The target was a bacterial acyl-CoA thioesterase, an enzyme that hydrolyses the thioester bond of acyl-CoA. Its binding site combined a β-strand available for backbone pairing, a neighbouring helix, a hydrophobic patch and a lysine-bearing loop.

Target sequence: MKSPIYSHKIKTRYAETDKMGFIHHSVYLIYLEEARTLLWESIGYPYYKMEEEGYFVVVLSTNLEYKKPSFYGDILRIDILKIEDNGITFDYYYSIYNETKNYLSVFAKTRHAFLNSEKKLIRIPKNINEIVKKFI

The starting design was an 82-residue minibinder: GDDDDDDLDIESIDVTLEQLSDDRFKLTSRMKIRRRDGDDDQVFYLTVSITFPREMLPYAFDIMLEFLRKQFSSFARYFNRR

Here is the predicted structure of the unmutated complex.
């Protein structure tokens, strides 16, 4: 399968750049979070619904590999490439492709876990895990 | 239980800078967070890692600090929303 699990494009803005004209690095974290949010909304199971059922997702790890910089005005495509279930944790793999300049800008990985209403770590809830298993 | 019972403390931050090649560096921070919960403490490890080319080296620690702040704030918000 050639398609990512989820994909969307953004156009960067001047306010999102740092003193060197590069995209503020923390802005990439926002892009990743937005992609996860939009994915689950597109499935019909948004995070607020999970929370109503007592399931709360936290980010334990964030890894970014900067390949080439992006600048304001660039069009970026954020792809979620893969989700891996590790039992108690699960990982998202992403790419951020610079559509304007035609190169891979950032590769990223985030690691997550679920907490219950008592804020204790739990395994991926079974209904959520069944949805995750349907991803290519 | 009381909301005040869900205190989070940053116990330590370990920072490592590694040169992978002439032009590639990896900066990793691992934050140990302790949640005091009456009878039981929970320990969480939050990790931020960036891999970058040599020209980003002068900015890497500022970038890492910004990432750590954002990741901790996001994590802690979850414990304060109740």
């Amino acid at each position: 399968m050639k398609s990512p699990i989820y994909s969307h494009k953004i156009k960067t803005r001047y306010a999102e750049t740092d003193k060197m004209g590069f995209i503020h690095h923390s802005v990439y974290l926002i892009y990743l979070e937005e992609a996860r949010t939009l994915l689950w909304e597109s499935i019909g199971y948004p995070y607020y619904k999970m929370e109503e059922e007592g399931y709360f997702v936290v980010v334990l790890s964030t890894n970014l590999e900067y390949k080439k910089p992006s600048f304001y005005g660039d069009i970026l495509r954020i792809d979620i490439l893969k989700i891996e279930d590790n039992g108690i944790t699960f990982d998202y793999y992403y790419s951020i492709y610079n559509e304007t300049k035609n190169y891979l800008s950032v590769f990223a990985k985030t690691r997550h876990a679920f907490l219950n209403s008592e804020k204790k770590l739990i395994r991926i809830p079974k209904n959520i895990n069944e949805i995750v298993k349907k991803f290519i | 239980g009381d909301d005040d019972d869900d205190d989070l403390d940053i116990e330590s931050i370990d920072v490592t800078l590694e040169q992978l090649s002439d032009d590639r560096f990896k900066l990793t921070s691992r934050m140990k967070i302790r949640r005091r919960d009456g009878d039981d403490d929970q320990v969480f490890y939050l990790t931020v890692s960036i891999t970058f080319p040599r020209e980003m080296l002068p900015y890497a620690f500022d970038i890492m600090l910004e990432f750590l702040r954002k990741q901790f704030s996001s994590f802690a918000r979850y414990f304060n929303r109740r």

The binder's third strand paired with the target, with the backbones of binder T47, S49 and T51 hydrogen-bonded to those of target L60, T62, L64 and Y66. The binder's helix lay against target H25, S26 and L29, and its far end reached target F56, V58 and L115. Several polar binder residues met the target loop carrying E118, K119 and K120.

All structures and outcomes here were computed, reflecting predicted interface quality with no experiment behind them. Each trial made substitutions in the best design so far and was compared with it, and only improvements were carried forward.

## Trial 1: L46A/R82K

L46A/R82K was predicted to destabilize the complex. In the binder's third strand, L46 had rested against target L60, which the short alanine hardly reached. At the binder's C-terminus, R82 had no lasting partner, and lysine only brushed target K119. Lost hydrophobic bulk at position 46 was a plausible cause, although the substitutions were not separated.

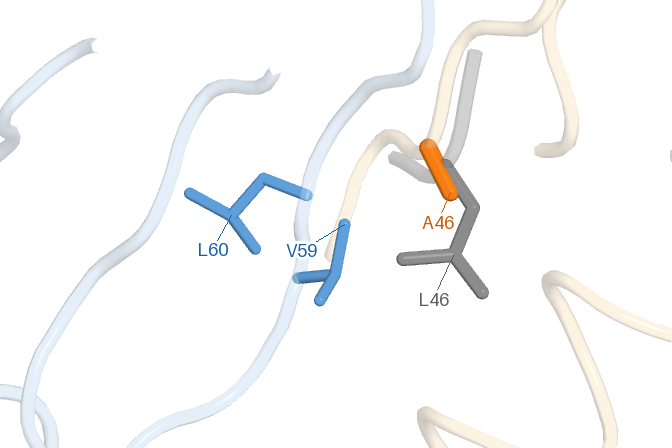
L46A is shown by target V59 and L60, with the old side chain gray, the new one orange and target residues blue. Only one of the repeated predictions is pictured each time, with dashes for its possible hydrogen bonds; the text goes by what most predictions agree on, which may be fewer bonds.

## Trial 2: L46M/T51I

L46M/T51I left predicted affinity about the same. Methionine made only glancing contact with target V59 and L60, so looser packing on L60 could not by itself explain the previous result. Further along the strand, binder I51 kept threonine's backbone hydrogen bonds to target L64 and Y66 and its packing against target E65.

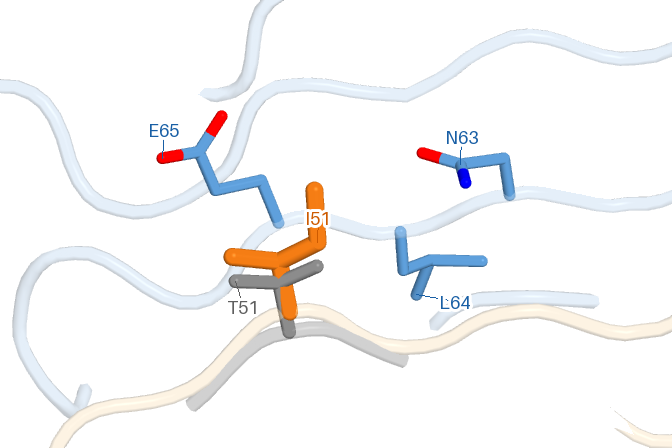
T51I is shown with target N63, L64 and E65.

## Trial 3: R35Q/D37E

The calculation was indifferent to R35Q/D37E. In the binder's second strand, glutamine gave up arginine's hydrogen bonds to the backbone of target E118 and K119. In the following loop, glutamate did not keep aspartate's salt bridge to target K120. These polar links may have contributed little, or new contacts, such as binder F44 against target L115, may have compensated.

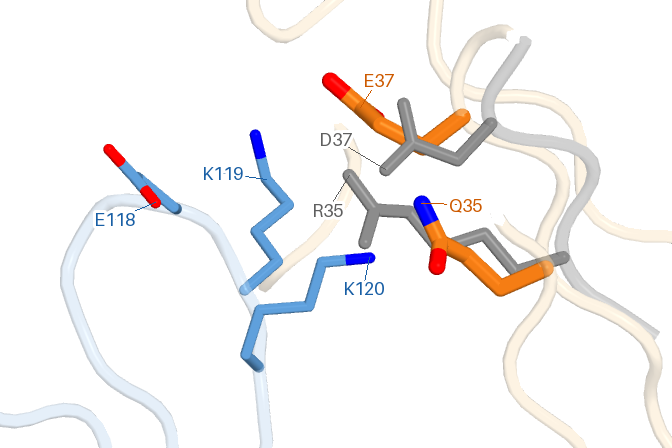
R35Q and D37E are shown near target E118, K119 and K120.

## Trial 4: F75D/Y78H

F75D/Y78H was predicted to impair binding severely. Near the end of the binder's helix, F75 had covered target V58, and Y78 had covered target F56 and V58. Neither replacement held a stable contact, the binder shifted, and its F67 came away from target L64. Charged or polar groups probably suited this patch poorly, because burying them costs favorable interactions with water. Each substitution's share of the damage remained unknown.

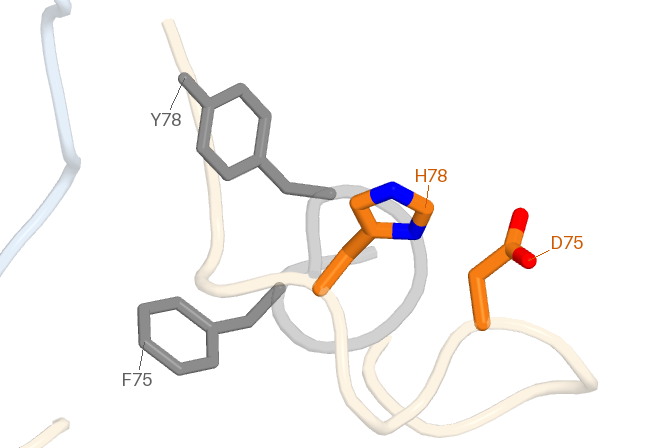
F75D and Y78H are shown with the old binder superimposed on the new pose.

## Trial 5: S49T/M56G

By the score, S49T/M56G was level with the starting design. Threonine preserved the strand's backbone bonds to target T62 and L64 and its contact with target N63. Glycine removed the packing that binder M56, early in the helix, had made against target H25 and Y66, which suggested that this contact was dispensable.

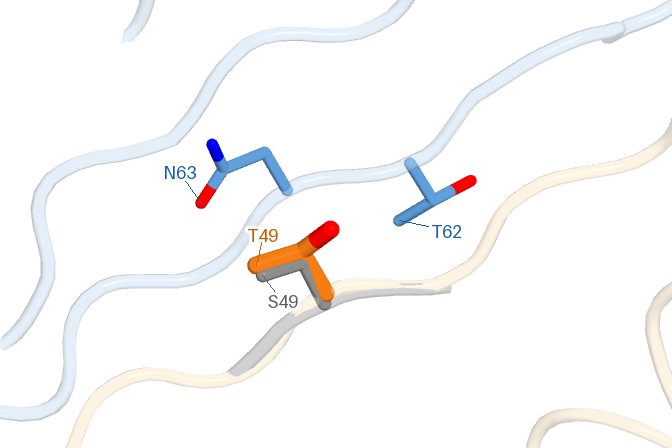
S49T is shown beside target T62 and N63.

## Trial 6: Y45F/Q71R

Y45F/Q71R was neither favored nor disfavored by the calculation. Either ring at binder strand position 45 only grazed target L60. In the helix, binder Q71 had hydrogen-bonded to target T62 and the backbone of target L60. Arginine instead leaned on target V59, close to the like charge of target R36. The new packing may have offset the lost bonds and any repulsion.

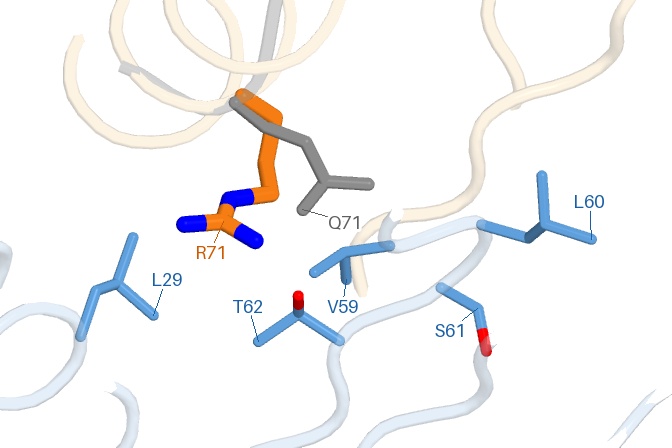
Q71R is shown among target L29, V59, L60, S61 and T62.

## Trial 7: Y45F/T51I

Combining Y45F/T51I made no appreciable difference to predicted binding. Both strand substitutions removed a hydroxyl, yet binder F45 still skimmed target L60 and binder I51 retained the backbone pairing. Elsewhere, binder R24 lost its hydrogen bond to the backbone of target Y66, while binder D40 gained a salt bridge to target K120.

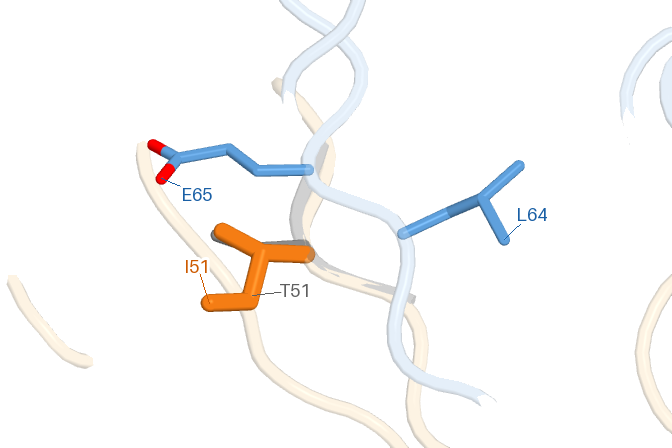
T51I is shown next to target L64 and E65.

## Trial 8: S49Q/Y78V

S49Q/Y78V was predicted to stabilize the complex, and it became the best design so far. The longer glutamine kept the strand pairing and added a hydrogen bond to target N63. Valine, like tyrosine before it, sat against target F56 and V58, and it gained a backbone hydrogen bond to target K119. Nearby, binder R81 now engaged target F56 and K119.

A compact hydrophobic residue may have let the end of the helix settle closer while still covering the patch. Neither substitution was tested alone, however, so the credit belonged to the pair.

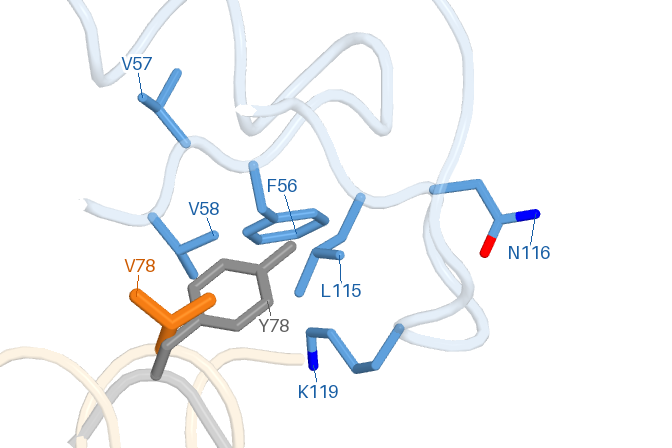
Y78V is shown with target F56, V57, V58, L115, N116 and K119.

## Trial 9: D37L/F67L

Predicted affinity was higher with D37L/F67L, and both substitutions were carried forward alongside S49Q/Y78V. Leucine at binder loop position 37 lost the salt bridge to target K120 and found no other partner. In the helix, binder L67 kept phenylalanine's contacts with target S26, L29 and L64 but released target H25. Binder I50 now also reached target L64, while binder Q49 lost its bond to target N63.

The smaller residue at 67 perhaps allowed helix and strand to close around target L64, though a contribution from D37L could not be excluded.

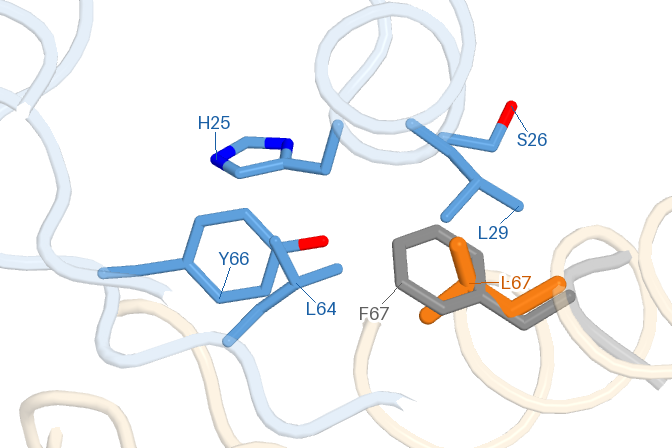
F67L is shown among target H25, S26, L29, L64 and Y66.

## Trial 10: I50F/L67I

I50F/L67I was inferior by the score to the best design so far. On the binder's strand, I50 had touched target L64 and Y66, whereas phenylalanine met only Y66. On the helix, isoleucine held target L29 and L64 but lost target S26, as did binder K70. Since both substitutions kept hydrophobic character, shape was the likelier problem, whether from the bulky ring or the β-branched helix residue.

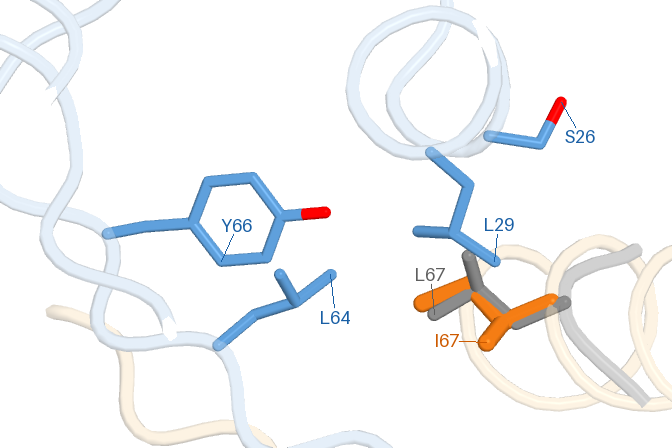
L67I is shown with target S26, L29, L64 and Y66.

## Trial 11: D3G/N80A

D3G/N80A had little effect on the predicted stability of the complex. Binder position 3 lay in the acidic N-terminal tail and position 80 at the end of the helix. Neither engaged the target consistently before or after substitution, in keeping with the outcome.

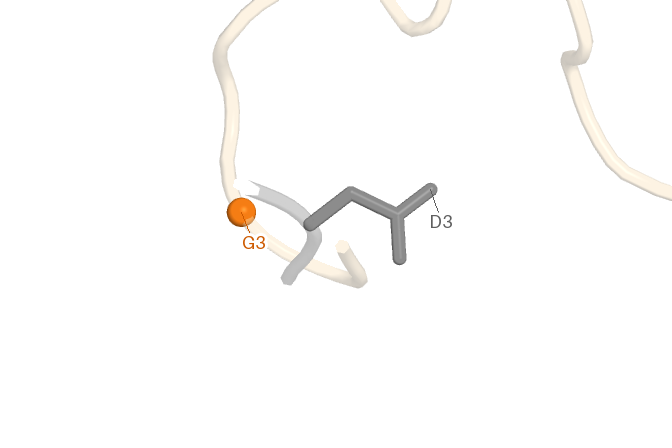
D3G is shown with the old binder overlaid on the new pose.

## Trial 12: V48I/T51I

With V48I/T51I, predicted affinity was essentially unchanged. Isoleucine at binder strand position 48 remained, like valine, at the fringe of target T62, and it conserved the nonpolar, β-branched character that suits strands. Binder I51 again preserved the pairing. Binder R24 lost its bond to target Y66 but also moved clear of the like-charged target K67.

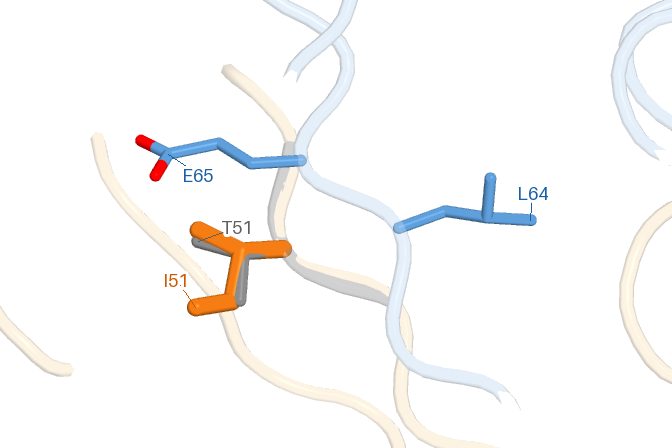
T51I is shown against target L64 and E65.

## Trial 13: R35Y/Q49E

R35Y/Q49E roughly tied with the best design so far in the calculation. Tyrosine kept the second strand's packing against target K119 but lost arginine's bond to the backbone of target E118. Glutamate maintained the third strand's pairing and hydrogen-bonded to target N63. That bond, together with a new salt bridge from binder D40 to target K120, brought no net gain.

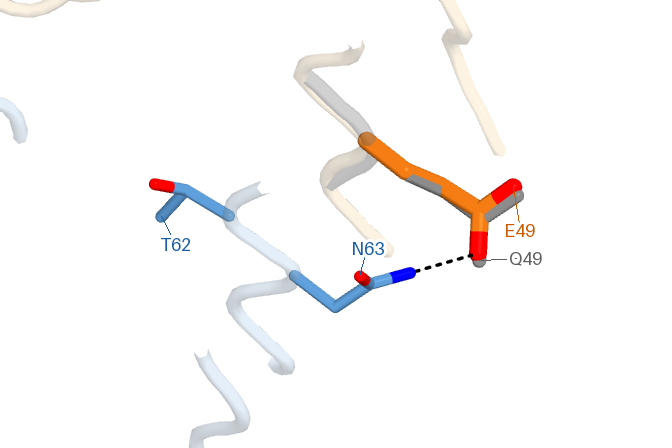
Q49E is shown beside target T62 and N63.

## Trial 14: T51I/Q71L

T51I/Q71L was predicted neither to improve nor to impair binding. Binder I51 paired with the target strand as before. In the helix, leucine exchanged glutamine's hydrogen bond to target T62 for nonpolar contact with target V59. As with arginine at this position, packing seemed able to stand in for the polar link.

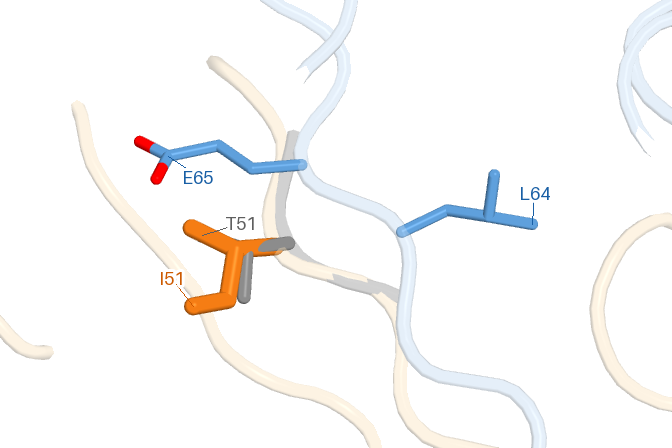
T51I is shown alongside target L64 and E65.

## Trial 15: T51I/K70L

The score did not distinguish T51I/K70L from the best design so far. Binder position 51 kept its contacts, and leucine at helix position 70 lay against target S26 and L29 just as lysine had. This suggested that the lysine served through its long hydrocarbon stem, with little need for its charge.

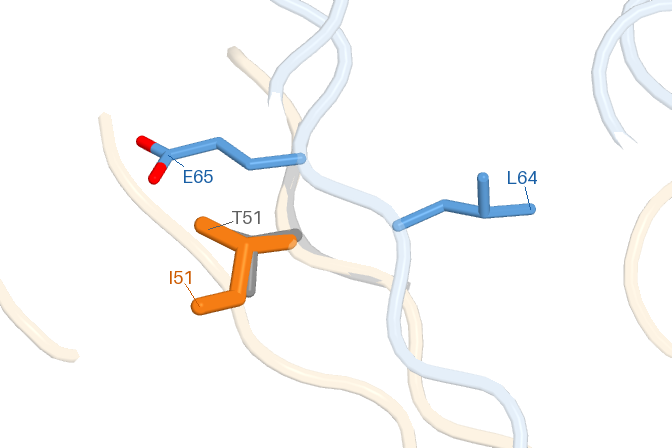
Target L64 and E65 are shown with the binder's T51I.

## Trial 16: V48N/I50L

V48N/I50L was disfavored by the calculation. The direct contacts of these strand residues did not explain why: binder N48 still brushed target T62, and binder L50 still met target L64 and Y66. Elsewhere, binder T47 lost its packing against target S61, binder Q71 its bond to target T62, and binder V78 its packing against target K119. Asparagine, polar and a poor strand former, may have unsettled the paired strand, but I50L could also have contributed.

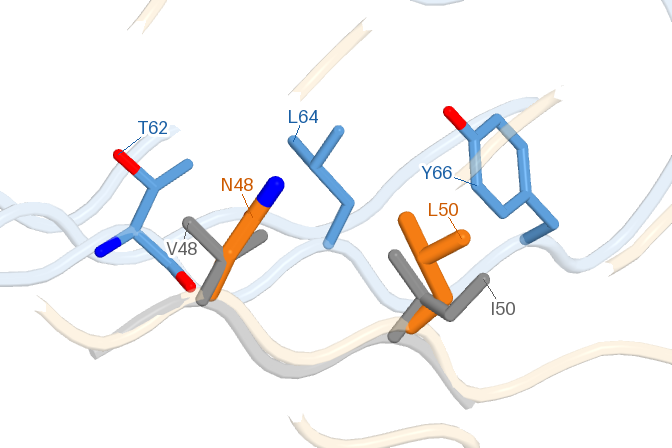
V48N and I50L are shown with target T62, L64 and Y66.

## Trial 17: L46M/Q71M

Predicted binding held steady with L46M/Q71M. On the strand, binder M46 again made only light contact with target V59 and L60. On the helix, binder M71 replaced the hydrogen bond to target T62 with packing across target L29, V59 and T62. Position 71 thus appeared to accept quite different side chains of medium or long reach.

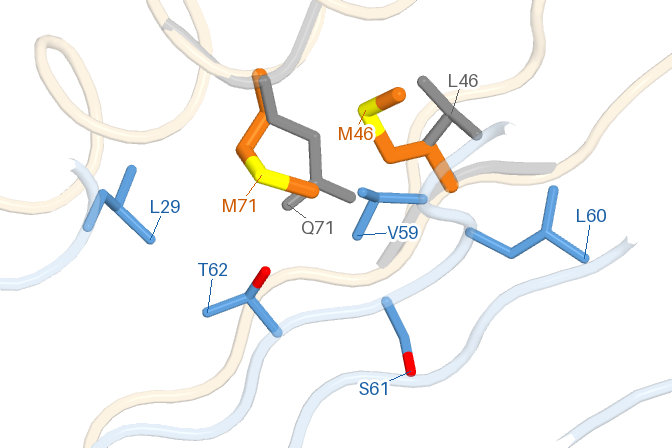
L46M and Q71M are shown near target L29, V59, L60, S61 and T62.

## Trial 18: V48S/K70T

Predicted affinity was lower with V48S/K70T. Serine formed a hydrogen bond to target T62, which valine had scarcely reached, while binder Q71 lost its own bond there. Threonine at helix position 70 kept target L29 but no longer reached target S26, and binder M56 came off target H25. A polar residue at 48, a short β-branched residue in the helix, or both may have cost more than the new bond returned.

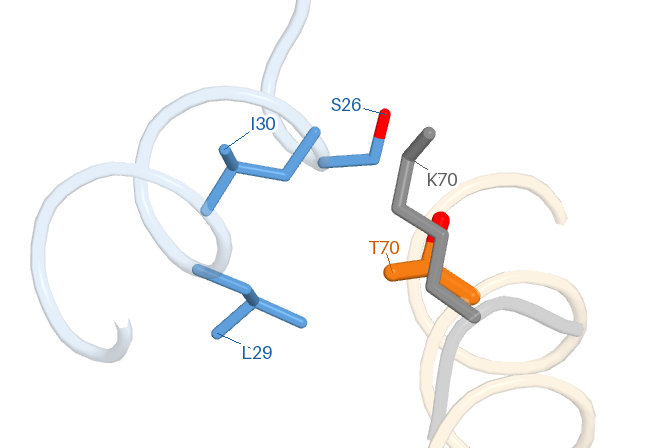
K70T is shown with target S26, L29 and I30.

## The final design and the target's preferences

The overall best design came from trial 9. It carried D37L/S49Q/F67L/Y78V and was superior to the start by the score, with a confidently predicted interface.

Final sequence: GDDDDDDLDIESIDVTLEQLSDDRFKLTSRMKIRRRLGDDDQVFYLTVQITFPREMLPYAFDIMLELLRKQFSSFARVFNRR

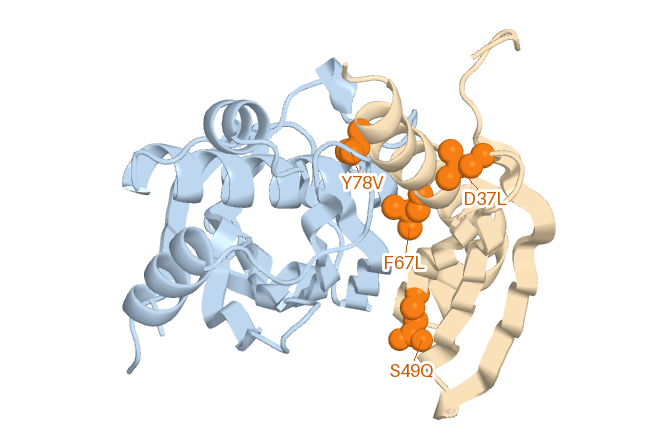
The final complex is shown with the target pale blue, the binder pale orange and the side chains that differ from the start as orange spheres.

The predictions favored a binder that paired a strand with target L60 through Y66, using the backbone at positions 47, 49 and 51. Side chains at 49 and 51 had some freedom. The intervening positions did best with nonpolar residues: leucine or methionine at 46, valine or isoleucine at 48, and isoleucine at 50. Alanine at 46, polar residues at 48, and phenylalanine or leucine at 50 appeared only in disfavored pairs.

Along the binder's helix, the favored design placed leucine at 67 against target S26, L29 and L64, and either lysine or leucine at 70 spanned target S26 and L29. Pairs introducing β-branched residues at these positions fared worse. Position 71 was permissive, and the salt bridge from position 37 to target K120 was dispensable.

At the end of the helix, the predictions favored hydrophobic cover for target F56, V58 and L115, supplied by binder F75, V78 and F79. The clearest thing to avoid was making positions 75 and 78 charged or polar together, which brought the largest predicted loss.